The starting design is an antibody Fv modelled against a KOW domain-containing protein from Caudoviricetes, the tailed phages. All structures and binding effects described here come from computation, and none has been measured.

Target sequence: MTKFKTGDRVVVARGSNAKLGCKGEVTHYGSVQGTVFVLLDGDTPNNLRWFYEESLDLLVDTPETAPFNLCPKQLAVLEAATELSEARIKFEKALDALNNKQ

Starting design: VH: QVQLVQSGAEVKKPGASVKVSCKASGYTFTYYLIHWVRQAPGQGLEWMGTIRIPLGTPNYAQKFQGRVSMTRDTSTSTVYMELSSLRYEDTAVYYCARNRGDDDDDDEGNETITLDYWGQGTLVTVSS VL: QSVLTQPASVSGSPGQSITISCTGTSSDNFQIHYVSWYQQHPGKAPKLMIYENDERPSGVSSRFSGSKSGNTASLTISGLQAEDEADYYCFSELISTGIVFGGGTKLTVL

Structure prediction before any mutation:
């Protein structure tokens, strides 16, 4: 008896620090017993990742919006990239002011 | 340093069994799948199966189902592959290989099937 | 024979680029699964060159690149060198067959 079925919303709750907190949709069980292929939010449907059943918890969720489902580590990178971009803009503006030319 | 060290070459008669060992070091043994792959002389690589270490749960390629047994001993960080009812065509080099995991942390998830570290190989010769 | 089809051999001259293909069948394919590639020199264990279709492990030259489109994966080696002469295998999970290596490709550098 399998813990999950196709279409179930799940979260990576344990057993993977890289993907901890990532959410996705169960597609099917893999050929290795106990492995579950999951389309993680943000991944393309032709590149599935697998997790052990016990690493996943079922989400009882409302309809999702795509931006809110990014993995915690992906969100941290996005936030850092935003800060870097803002700092670069500030630097370029300061450089323009120093040159003070047309 | 991740290392997989296999037992030495073996010569067996048809109908016998062989048990190859693979001792792991340099990483947390229980967090990674170990796969077994063989290669007959002059031939390509053939996946035989994998074992999940915490409970010793094996999964075998259909071709070997009923003849192969994969086990482990967590106290010695060692995996074993036993192939029974040997035939001449079982003459091959047998490799153990680790499934890639996340370099930052433990990753029992093993999100994709990828063989990042390999043992040196064990030649098994089946000869009368 | 493997259901993952690779050309039996490919060749190129030093400095050139070559591509090795890996194709499943229409009924037994790897379209939804990642592919990895392995290099093997004679008498040696295989070495991981590409994983997750196009990722390079640390220590693998940027001359090696990978891609997957539909049911075909490709390994491309640019700036061929004599040391690239080896056997190359793709590896994936097929829908029906399960986990399997491609038949292998011998690369000769002329």
């Amino acid at each position: 008896m399998t813990k999950f079925k196709t279409g179930d919303r799940v979260v990576v709750a344990r057993g993977s620090n890289a993907k901890l907190g990532c959410k996705g949709e169960v597609t099917h069980y893999g050929s290795v017993q106990g492995t579950v292929f999951v389309l993680l939010d943000g991944d393309t449907p032709n590149n599935l990742r697998w997790f052990y059943e016990e690493s996943l918890d079922l989400l009882v969720d409302t309809p999702e919006t795509a931006p809110f489902n990014l993995c915690p580590k992906q969100l941290a990178v996005l936030e850092a990239a935003t800060e870097l971009s803002e700092a670069r803009i500030k630097f370029e503006k300061a450089l323009d002011a120093l040159n003070n030319k047309q | 340093q991740v290392q997989l060290v296999q037992s030495g070459a073996e010569v067996k008669k048809p109908g016998a069994s062989v048990k190859v060992s693979c001792k792991a070091s340099g990483y947390t043994f229980t967090y990674y799948l170990i796969h077994w792959v063989r290669q007959a002389p002059g031939q390509g690589l053939e996946w035989m199966g994998t074992i999940r270490i915490p409970l010793g749960t094996p999964n075998y390629a259909q071709k070997f189902q009923g003849r192969v047994s994969m086990t482990r001993d967590t106290s010695t960080s060692t995996v074993y592959m036993e192939l029974s009812s040997l035939r001449y065509e079982d003459t091959a080099v047998y490799y153990c290989a680790r499934n890639r995991g996340d370099d930052d942390d433990d990753d029992e998830g093993n999100e994709t099937i990828t063989l990042d570290y390999w043992g040196q190989g064990t030649l098994v010769t089946v000869s009368s | 024979q493997s259901v993952l089809t690779q050309p039996a051999s490919v060749s190129g001259s030093p400095g050139q680029s070559i591509t090795i293909s890996c194709t499943g069948t229409s009924s037994d394919n790897f379209q939804i699964h990642y592919v990895s590639w392995y290099q093997q020199h004679p008498g040696k264990a295989p070495k991981l060159m590409i994983y997750e279709n196009d990722e390079r492990p640390s220590g693998v030259s940027s001359r090696f690149s990978g891609s997957k489109s539909g049911n075909t994966a490709s390994l491309t080696i640019s700036g061929l060198q004599a040391e690239d002469e080896a056997d190359y295998y793709c590896f994936s999970e097929l829908i029906s067959t399960g986990i399997v290596f491609g038949g292998g490709t011998k690369l000769t550098v002329l």

Residues are numbered sequentially along each chain, not by an antibody scheme. The long, acidic CDR-H3 lies along the target's Gly15 to Lys19 loop and the strand bearing Arg49 and Trp50, where heavy-chain Glu111 forms salt bridges with Lys19 and Arg49. CDR-H2 meets target Val32, Gln33, Tyr52 and Glu54. The light chain covers target Ser31, Phe37 and the stretch from Asn46 to Arg49.

## Trial 1: heavy-chain 59, 102 and 112

The heavy chain receives Asn59Leu, Asp102Gly and Thr112Ile. Asn59 packs against target Val32 and Gln33 and hydrogen-bonds to the Gln33 backbone, Asp102 rests on Ala18, and Thr112 grazes Arg49 and Trp50. Predicted binding is much weaker than for the starting design, and no reliable complex emerges. Leucine cannot make the side-chain hydrogen bond of asparagine, which may contribute, but the mutations cannot be separated.

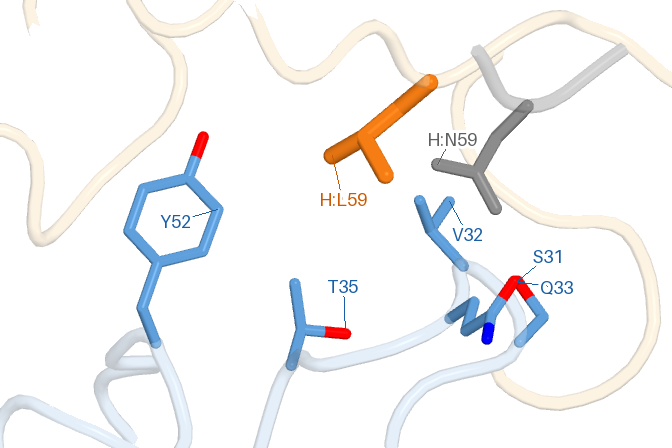
Heavy-chain Asn59Leu near target Val32 and Gln33, with the old side chain gray, the new one orange and target residues blue. These views use one predicted model apiece and draw its polar contacts as dashes; a bond that most other predictions lack is treated as absent in the text.

## Trial 2: heavy-chain 50 and 106, light-chain 32

Heavy-chain Thr50Pro and Asp106Ser accompany light-chain Ile32Tyr. Thr50 contacts target Val32, Asp106 brushes Ser16 and Asn17, and Ile32 both packs against Leu48 and shares a backbone hydrogen bond with it. The combination weakens predicted binding and leaves the pose uncertain. Proline could distort the backbone, or tyrosine could fit poorly beside Leu48.

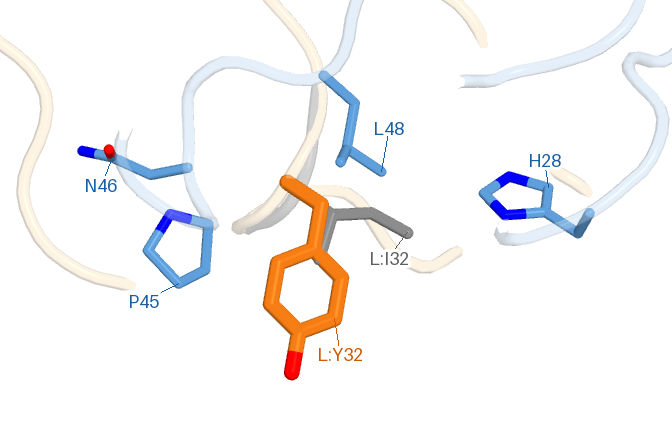
Light-chain Ile32Tyr with target His28, Pro45, Asn46 and Leu48.

## Trial 3: heavy-chain 113

Heavy-chain Ile113Phe changes a CDR-H3 residue that lies against target Trp50. Predicted binding is stronger, and this design becomes the running best. Phe113 keeps the Trp50 contact and also reaches Val32, so the larger ring probably fills the nonpolar space between them more completely.

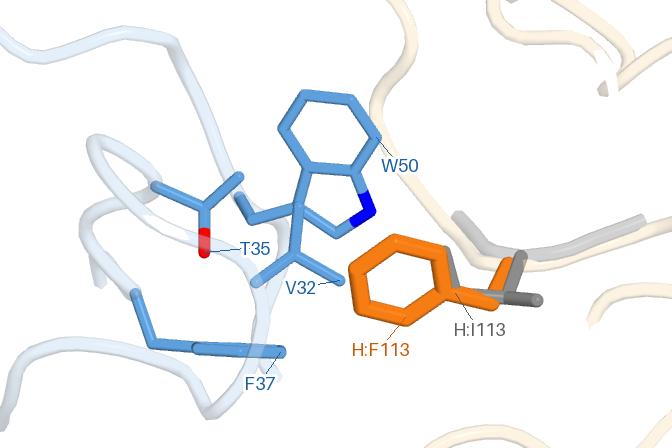
Heavy-chain Ile113Phe with target Val32, Thr35, Phe37 and Trp50.

## Trial 4: heavy-chain 33, 52 and 102

This trial combines heavy-chain Leu33Phe, Arg52Ser and Asp102Glu. Leu33 touches target Trp50, while Arg52 lies against Tyr52 and forms a salt bridge with Glu54. Asp102 contacts Ala18 and, in the running best, pairs with Lys19. Predicted binding is far weaker, with no dependable placement of the antibody. Serine is too short and lacks the charge to replace Arg52, though crowding by Phe33 could also matter.

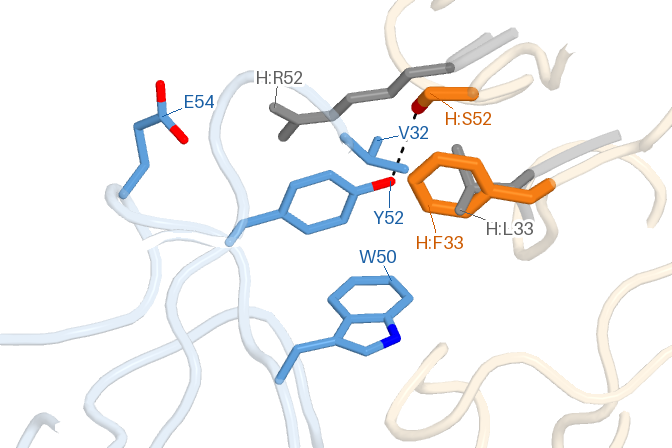
Heavy-chain Leu33Phe and Arg52Ser with target Val32, Trp50, Tyr52 and Glu54.

## Trial 5: heavy-chain 112

Heavy-chain Thr112Glu replaces a residue in marginal contact with target Trp50. The result is weaker predicted binding. Glu112 remains marginal, while heavy-chain Glu111 loses its salt bridge to Lys19 and light-chain Tyr34 loses contact with Leu48. Another negative charge in this acidic loop may shift its neighbors.

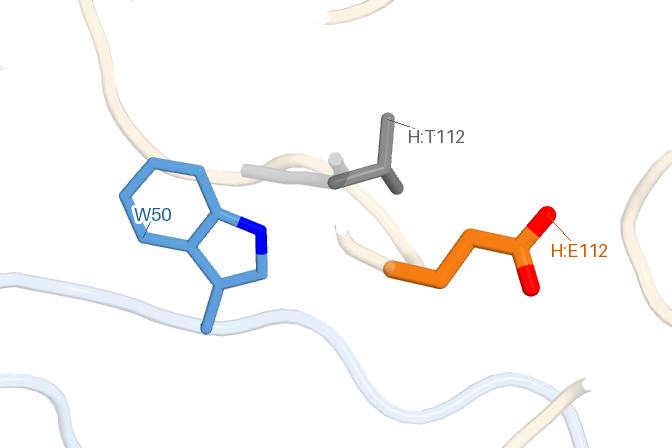
Heavy-chain Thr112Glu beside target Trp50.

## Trial 6: heavy-chain 50

Heavy-chain Thr50Tyr puts an aromatic ring where threonine meets target Val32. Predicted binding becomes much weaker, and the complex cannot be modelled with confidence. The site probably has too little room for tyrosine.

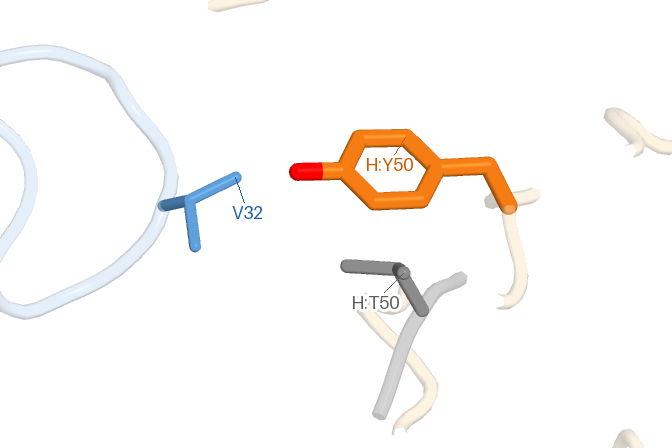
Heavy-chain Thr50Tyr beside target Val32.

## Trial 7: light-chain 34

Light-chain Tyr34Phe removes the hydroxyl from a ring that packs against target Asn47, Leu48 and Arg49. Predicted binding is stronger, and Phe34 joins heavy-chain Phe113 in the running best. The ring touches the same residues, so the contacts do not explain the gain. One possibility is that the hydroxyl costs more to shield from water than it returns.

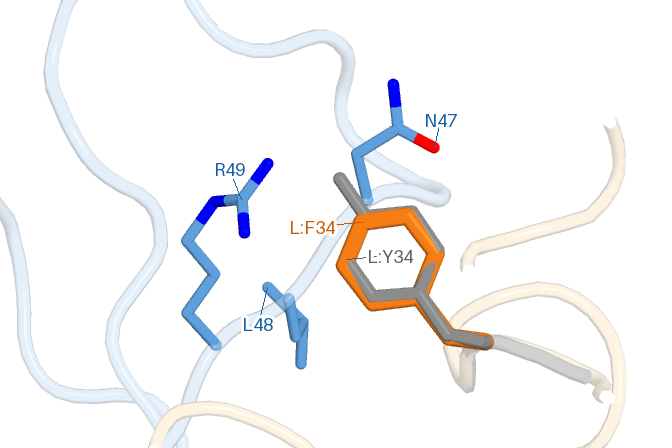
Light-chain Tyr34Phe with target Asn47, Leu48 and Arg49.

## Trial 8: heavy-chain 107 and 110, light-chain 34

Heavy-chain Asp107Glu and Asn110Tyr are paired with the light-chain reversion Phe34Tyr. Here Asp107 touches target Gly15, Asn110 touches Trp50, and Phe34 covers Asn47 to Arg49. Together they make predicted binding far weaker. Glu107 still meets Gly15, Tyr110 extends to Tyr52 and Tyr34 hydrogen-bonds to Arg49, but heavy-chain Glu111 loses its salt bridge to Lys19. The reversion likely accounts for some of the loss, and the added contacts do not compensate.

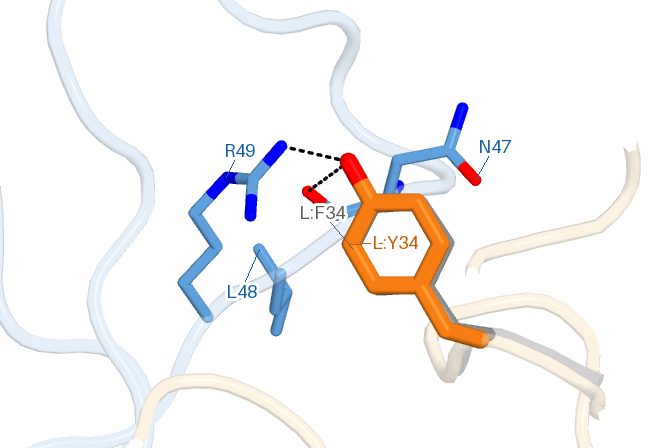
Light-chain Phe34Tyr with target Asn47, Leu48 and Arg49.

## Trial 9: light-chain 99

Light-chain Ile99Tyr enlarges a CDR-L3 residue that only skims target Ser31 and Val32. Binding is predicted to be much weaker. Tyr99 does pack against Val32, but the salt bridge between heavy-chain Glu111 and target Lys19 disappears. Accommodating the ring may displace other parts of the interface.

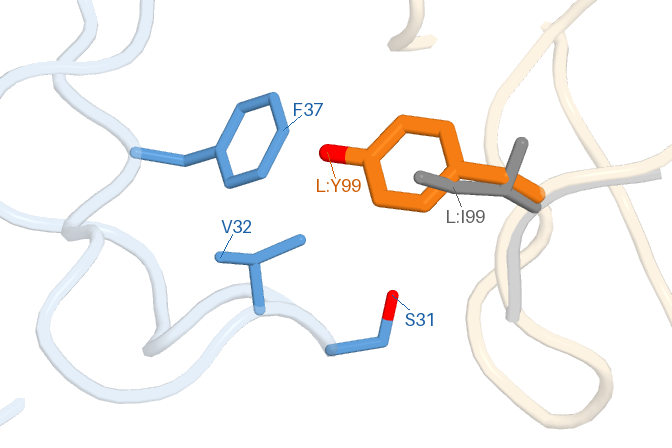
Light-chain Ile99Tyr with target Ser31, Val32 and Phe37.

## Trial 10: heavy-chain 110, light-chain 34 and 98

The mutations are heavy-chain Asn110Asp and light-chain Phe34Leu and Gly98Asp. Asn110 rests on target Trp50, Phe34 lies against Asn47 to Arg49, and Gly98 grazes Ser31. Predicted binding is far weaker, and the pose is unresolved. Loss of the flat ring at position 34 and the added negative charges are both plausible causes.

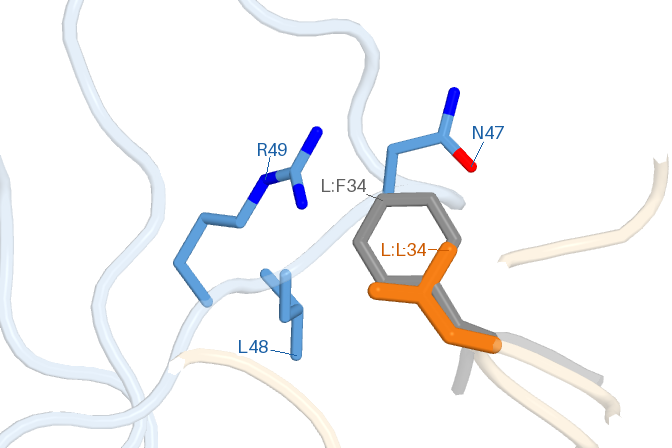
Light-chain Phe34Leu with target Asn47, Leu48 and Arg49.

## Trial 11: heavy-chain 109 and 111, light-chain 52

Heavy-chain Gly109Leu and Glu111Phe come with light-chain Glu52Asp. Gly109 lightly contacts target Gly15 and Ser16. Glu111 pairs with Lys19 and Arg49 and makes a backbone hydrogen bond with Trp50, and Glu52 also pairs with Arg49. This set gives much weaker predicted binding.

Asp52 retains its salt bridge, and Leu109 only brushes Gly15. Phe111 keeps the backbone bond and packs against Ser16, Lys19 and Phe51, but cannot form salt bridges. Lost charge pairing is a likely cause, although replacing glycine may also strain the loop.

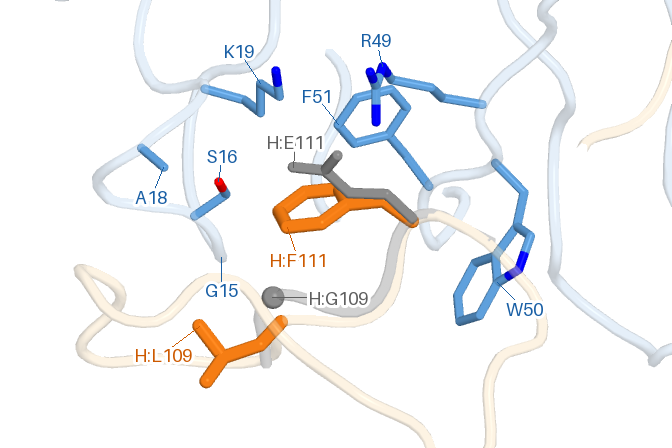
Heavy-chain Glu111Phe and Gly109Leu with target Gly15, Ser16, Lys19, Arg49, Trp50 and Phe51.

## Trial 12: heavy-chain 111

Heavy-chain Glu111Asp shortens the side chain that bridges target Lys19 and Arg49. Predicted binding is essentially unchanged, and the running best keeps Glu111. Aspartate gives up packing against Lys19 but preserves the salt bridges and the backbone bond with Trp50, suggesting that charge matters more than length here.

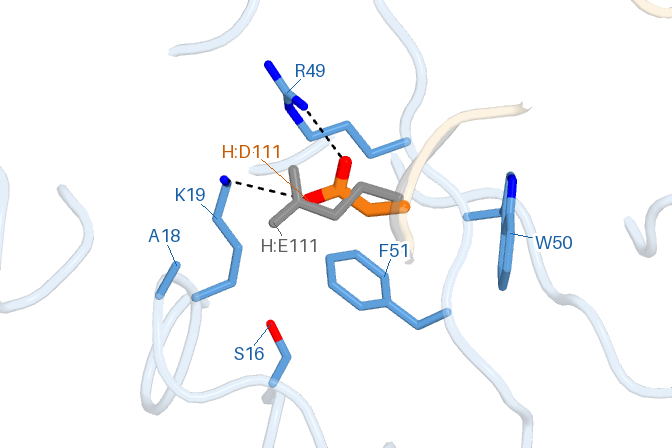
Heavy-chain Glu111Asp with target Lys19, Arg49, Trp50 and Phe51.

## Trial 13: light-chain 98

Light-chain Gly98Val adds a branched side chain where glycine just reaches target Ser31. Predicted binding is weaker. Val98 finds no lasting contact, and light-chain Ile32 loses its packing and backbone bond with Leu48. Heavy-chain Glu111 gains contacts with Ser16 and Phe51, and light-chain His33 with Leu48, but these do not offset the loss. A side chain here may push the light-chain loops out of position.

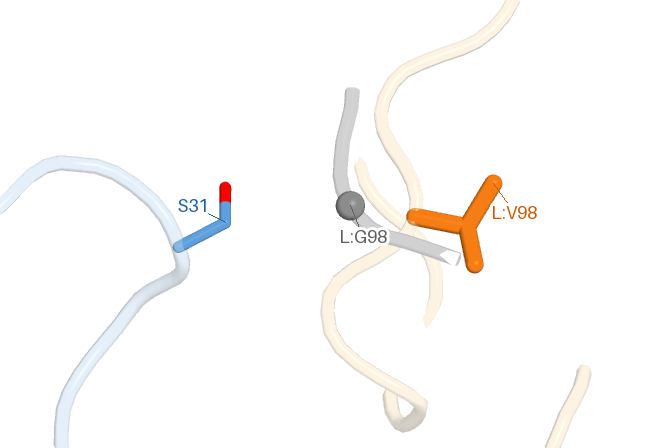
Light-chain Gly98Val near target Ser31.

## Trial 14: heavy-chain 32 and 104, light-chain 33

Heavy-chain Tyr32His and Asp104Gly are combined with light-chain His33Tyr. Tyr32 has no persistent target contact, Asp104 grazes Asn17, and His33 packs against Phe37 and hydrogen-bonds to His28 in the running best. Predicted binding is stronger, and all three mutations are carried forward.

Tyr33 keeps those interactions and adds packing against His28, while heavy-chain Glu111 gains contact with Phe51. Neither His32 nor Gly104 steadily touches the target. The larger ring at position 33 offers one explanation, but the heavy-chain mutations could act through loop shape or charge, so none can be credited alone.

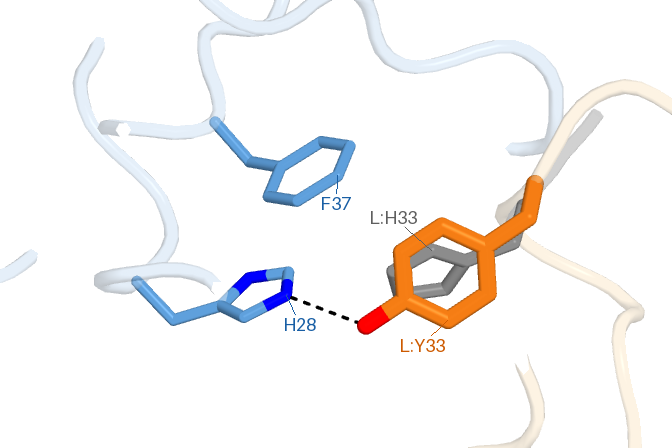
Light-chain His33Tyr with target His28 and Phe37.

## Trial 15: heavy-chain 52 and 112, light-chain 98

Heavy-chain Arg52Ser and Thr112Ile accompany light-chain Gly98Tyr. Arg52 engages target Tyr52 and Glu54, the Thr112 backbone now hydrogen-bonds to Trp50, and Gly98 sits at the edge of Ser31. Far weaker binding is predicted, without a trustworthy pose. Removing the Glu54 salt bridge and adding bulk at position 98 could each contribute.

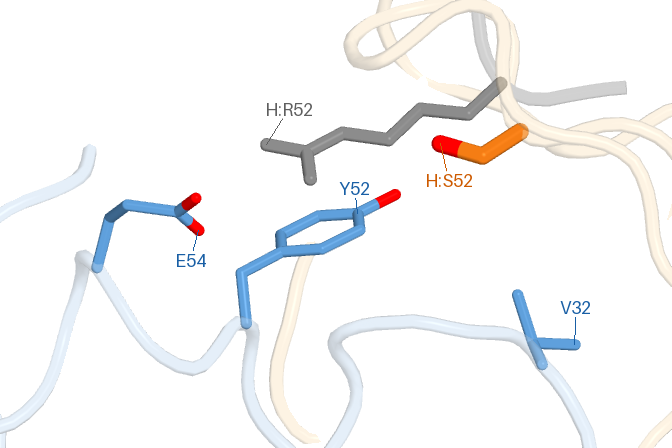
Heavy-chain Arg52Ser with target Val32, Tyr52 and Glu54.

## Trial 16: light-chain 98

Light-chain Gly98Phe alone replaces the glycine beside target Ser31. Predicted binding is much weaker. Phe98 makes no stable target contact, and light-chain Ile32 again loses its packing and backbone bond with Leu48, although light-chain Tyr33 now touches that residue. The loss exceeds that with valine, consistent with a position that tolerates little bulk.

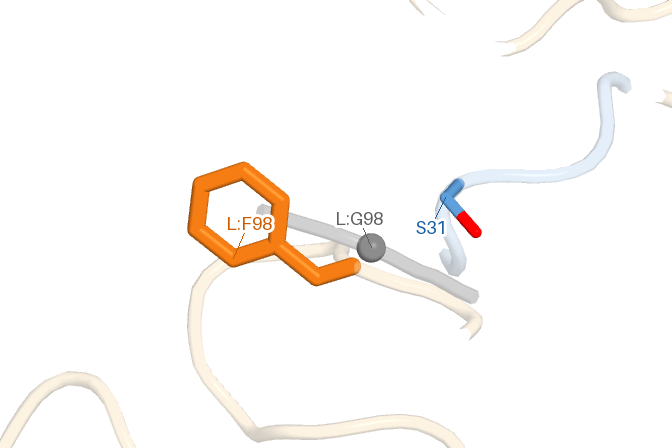
Light-chain Gly98Phe near target Ser31.

## Trial 17: heavy-chain 113

Heavy-chain Phe113Gln substitutes a polar side chain for the ring spanning target Val32 and Trp50. The mutation leaves predicted binding weaker. Gln113 touches Trp50 but not Val32, heavy-chain Asp107 loses its packing against Ser16, and heavy-chain Thr112 loses its backbone bond to Trp50. Like isoleucine, glutamine apparently fills this site less well than phenylalanine.

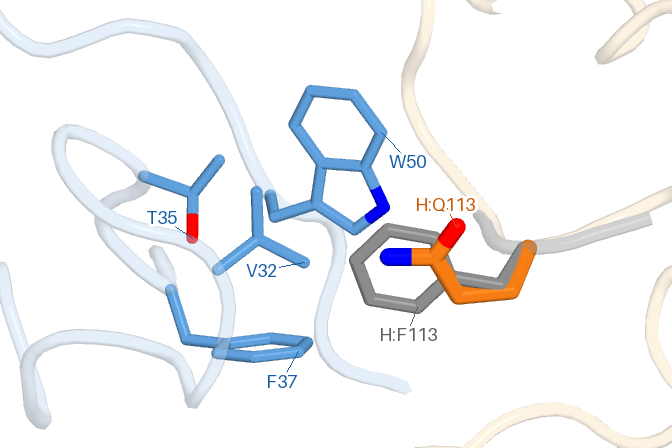
Heavy-chain Phe113Gln with target Val32, Thr35, Phe37 and Trp50.

## The overall best design

The best design comes from trial 14 and carries heavy-chain Tyr32His, Asp104Gly and Ile113Phe with light-chain His33Tyr and Tyr34Phe. Its predicted binding is much stronger than that of the starting design, and its interface is modelled with confidence.

Final design: VH: QVQLVQSGAEVKKPGASVKVSCKASGYTFTYHLIHWVRQAPGQGLEWMGTIRIPLGTPNYAQKFQGRVSMTRDTSTSTVYMELSSLRYEDTAVYYCARNRGDDGDDDEGNETFTLDYWGQGTLVTVSS VL: QSVLTQPASVSGSPGQSITISCTGTSSDNFQIYFVSWYQQHPGKAPKLMIYENDERPSGVSSRFSGSKSGNTASLTISGLQAEDEADYYCFSELISTGIVFGGGTKLTVL

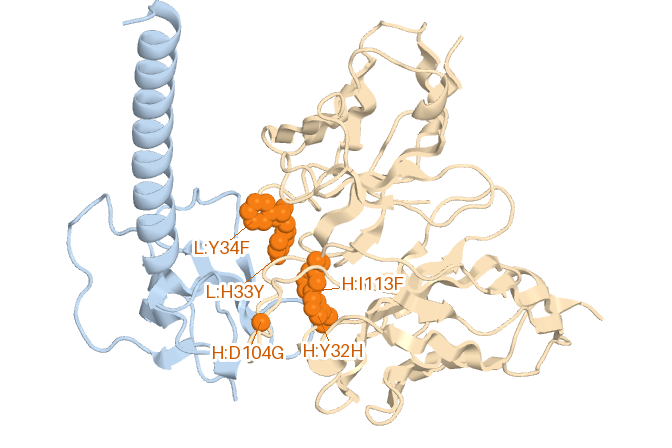
The final complex, with the target pale blue, the binder pale orange and side chains that differ from the start as orange spheres.

## What the target wants from a binder

The predictions favor aromatic rings at specific sites: phenylalanine at heavy-chain 113 against target Val32 and Trp50, and phenylalanine over tyrosine at light-chain 34 against Asn47 to Arg49. Tyrosine at light-chain 33 appears to suit His28 and Phe37, though it is tested only in combination.

They also favor an acid at heavy-chain 111, either glutamate or aspartate, to pair with target Lys19 and Arg49. The best design further retains the salt bridges from light-chain Glu52 to Arg49 and heavy-chain Arg52 to Glu54, and the hydrogen bond from heavy-chain Asn59 to Gln33, whose separate contributions remain unknown. Backbone hydrogen bonds hold CDR-H3 to Gly15 and Trp50, and light-chain Ile32 to Leu48.

The predictions disfavor tyrosine in place of heavy-chain Thr50 or light-chain Ile99, glutamate at heavy-chain 112, and bulk in place of light-chain Gly98. A residue with little target contact is not necessarily free to change, and a new contact may not repay the loss of an established one elsewhere.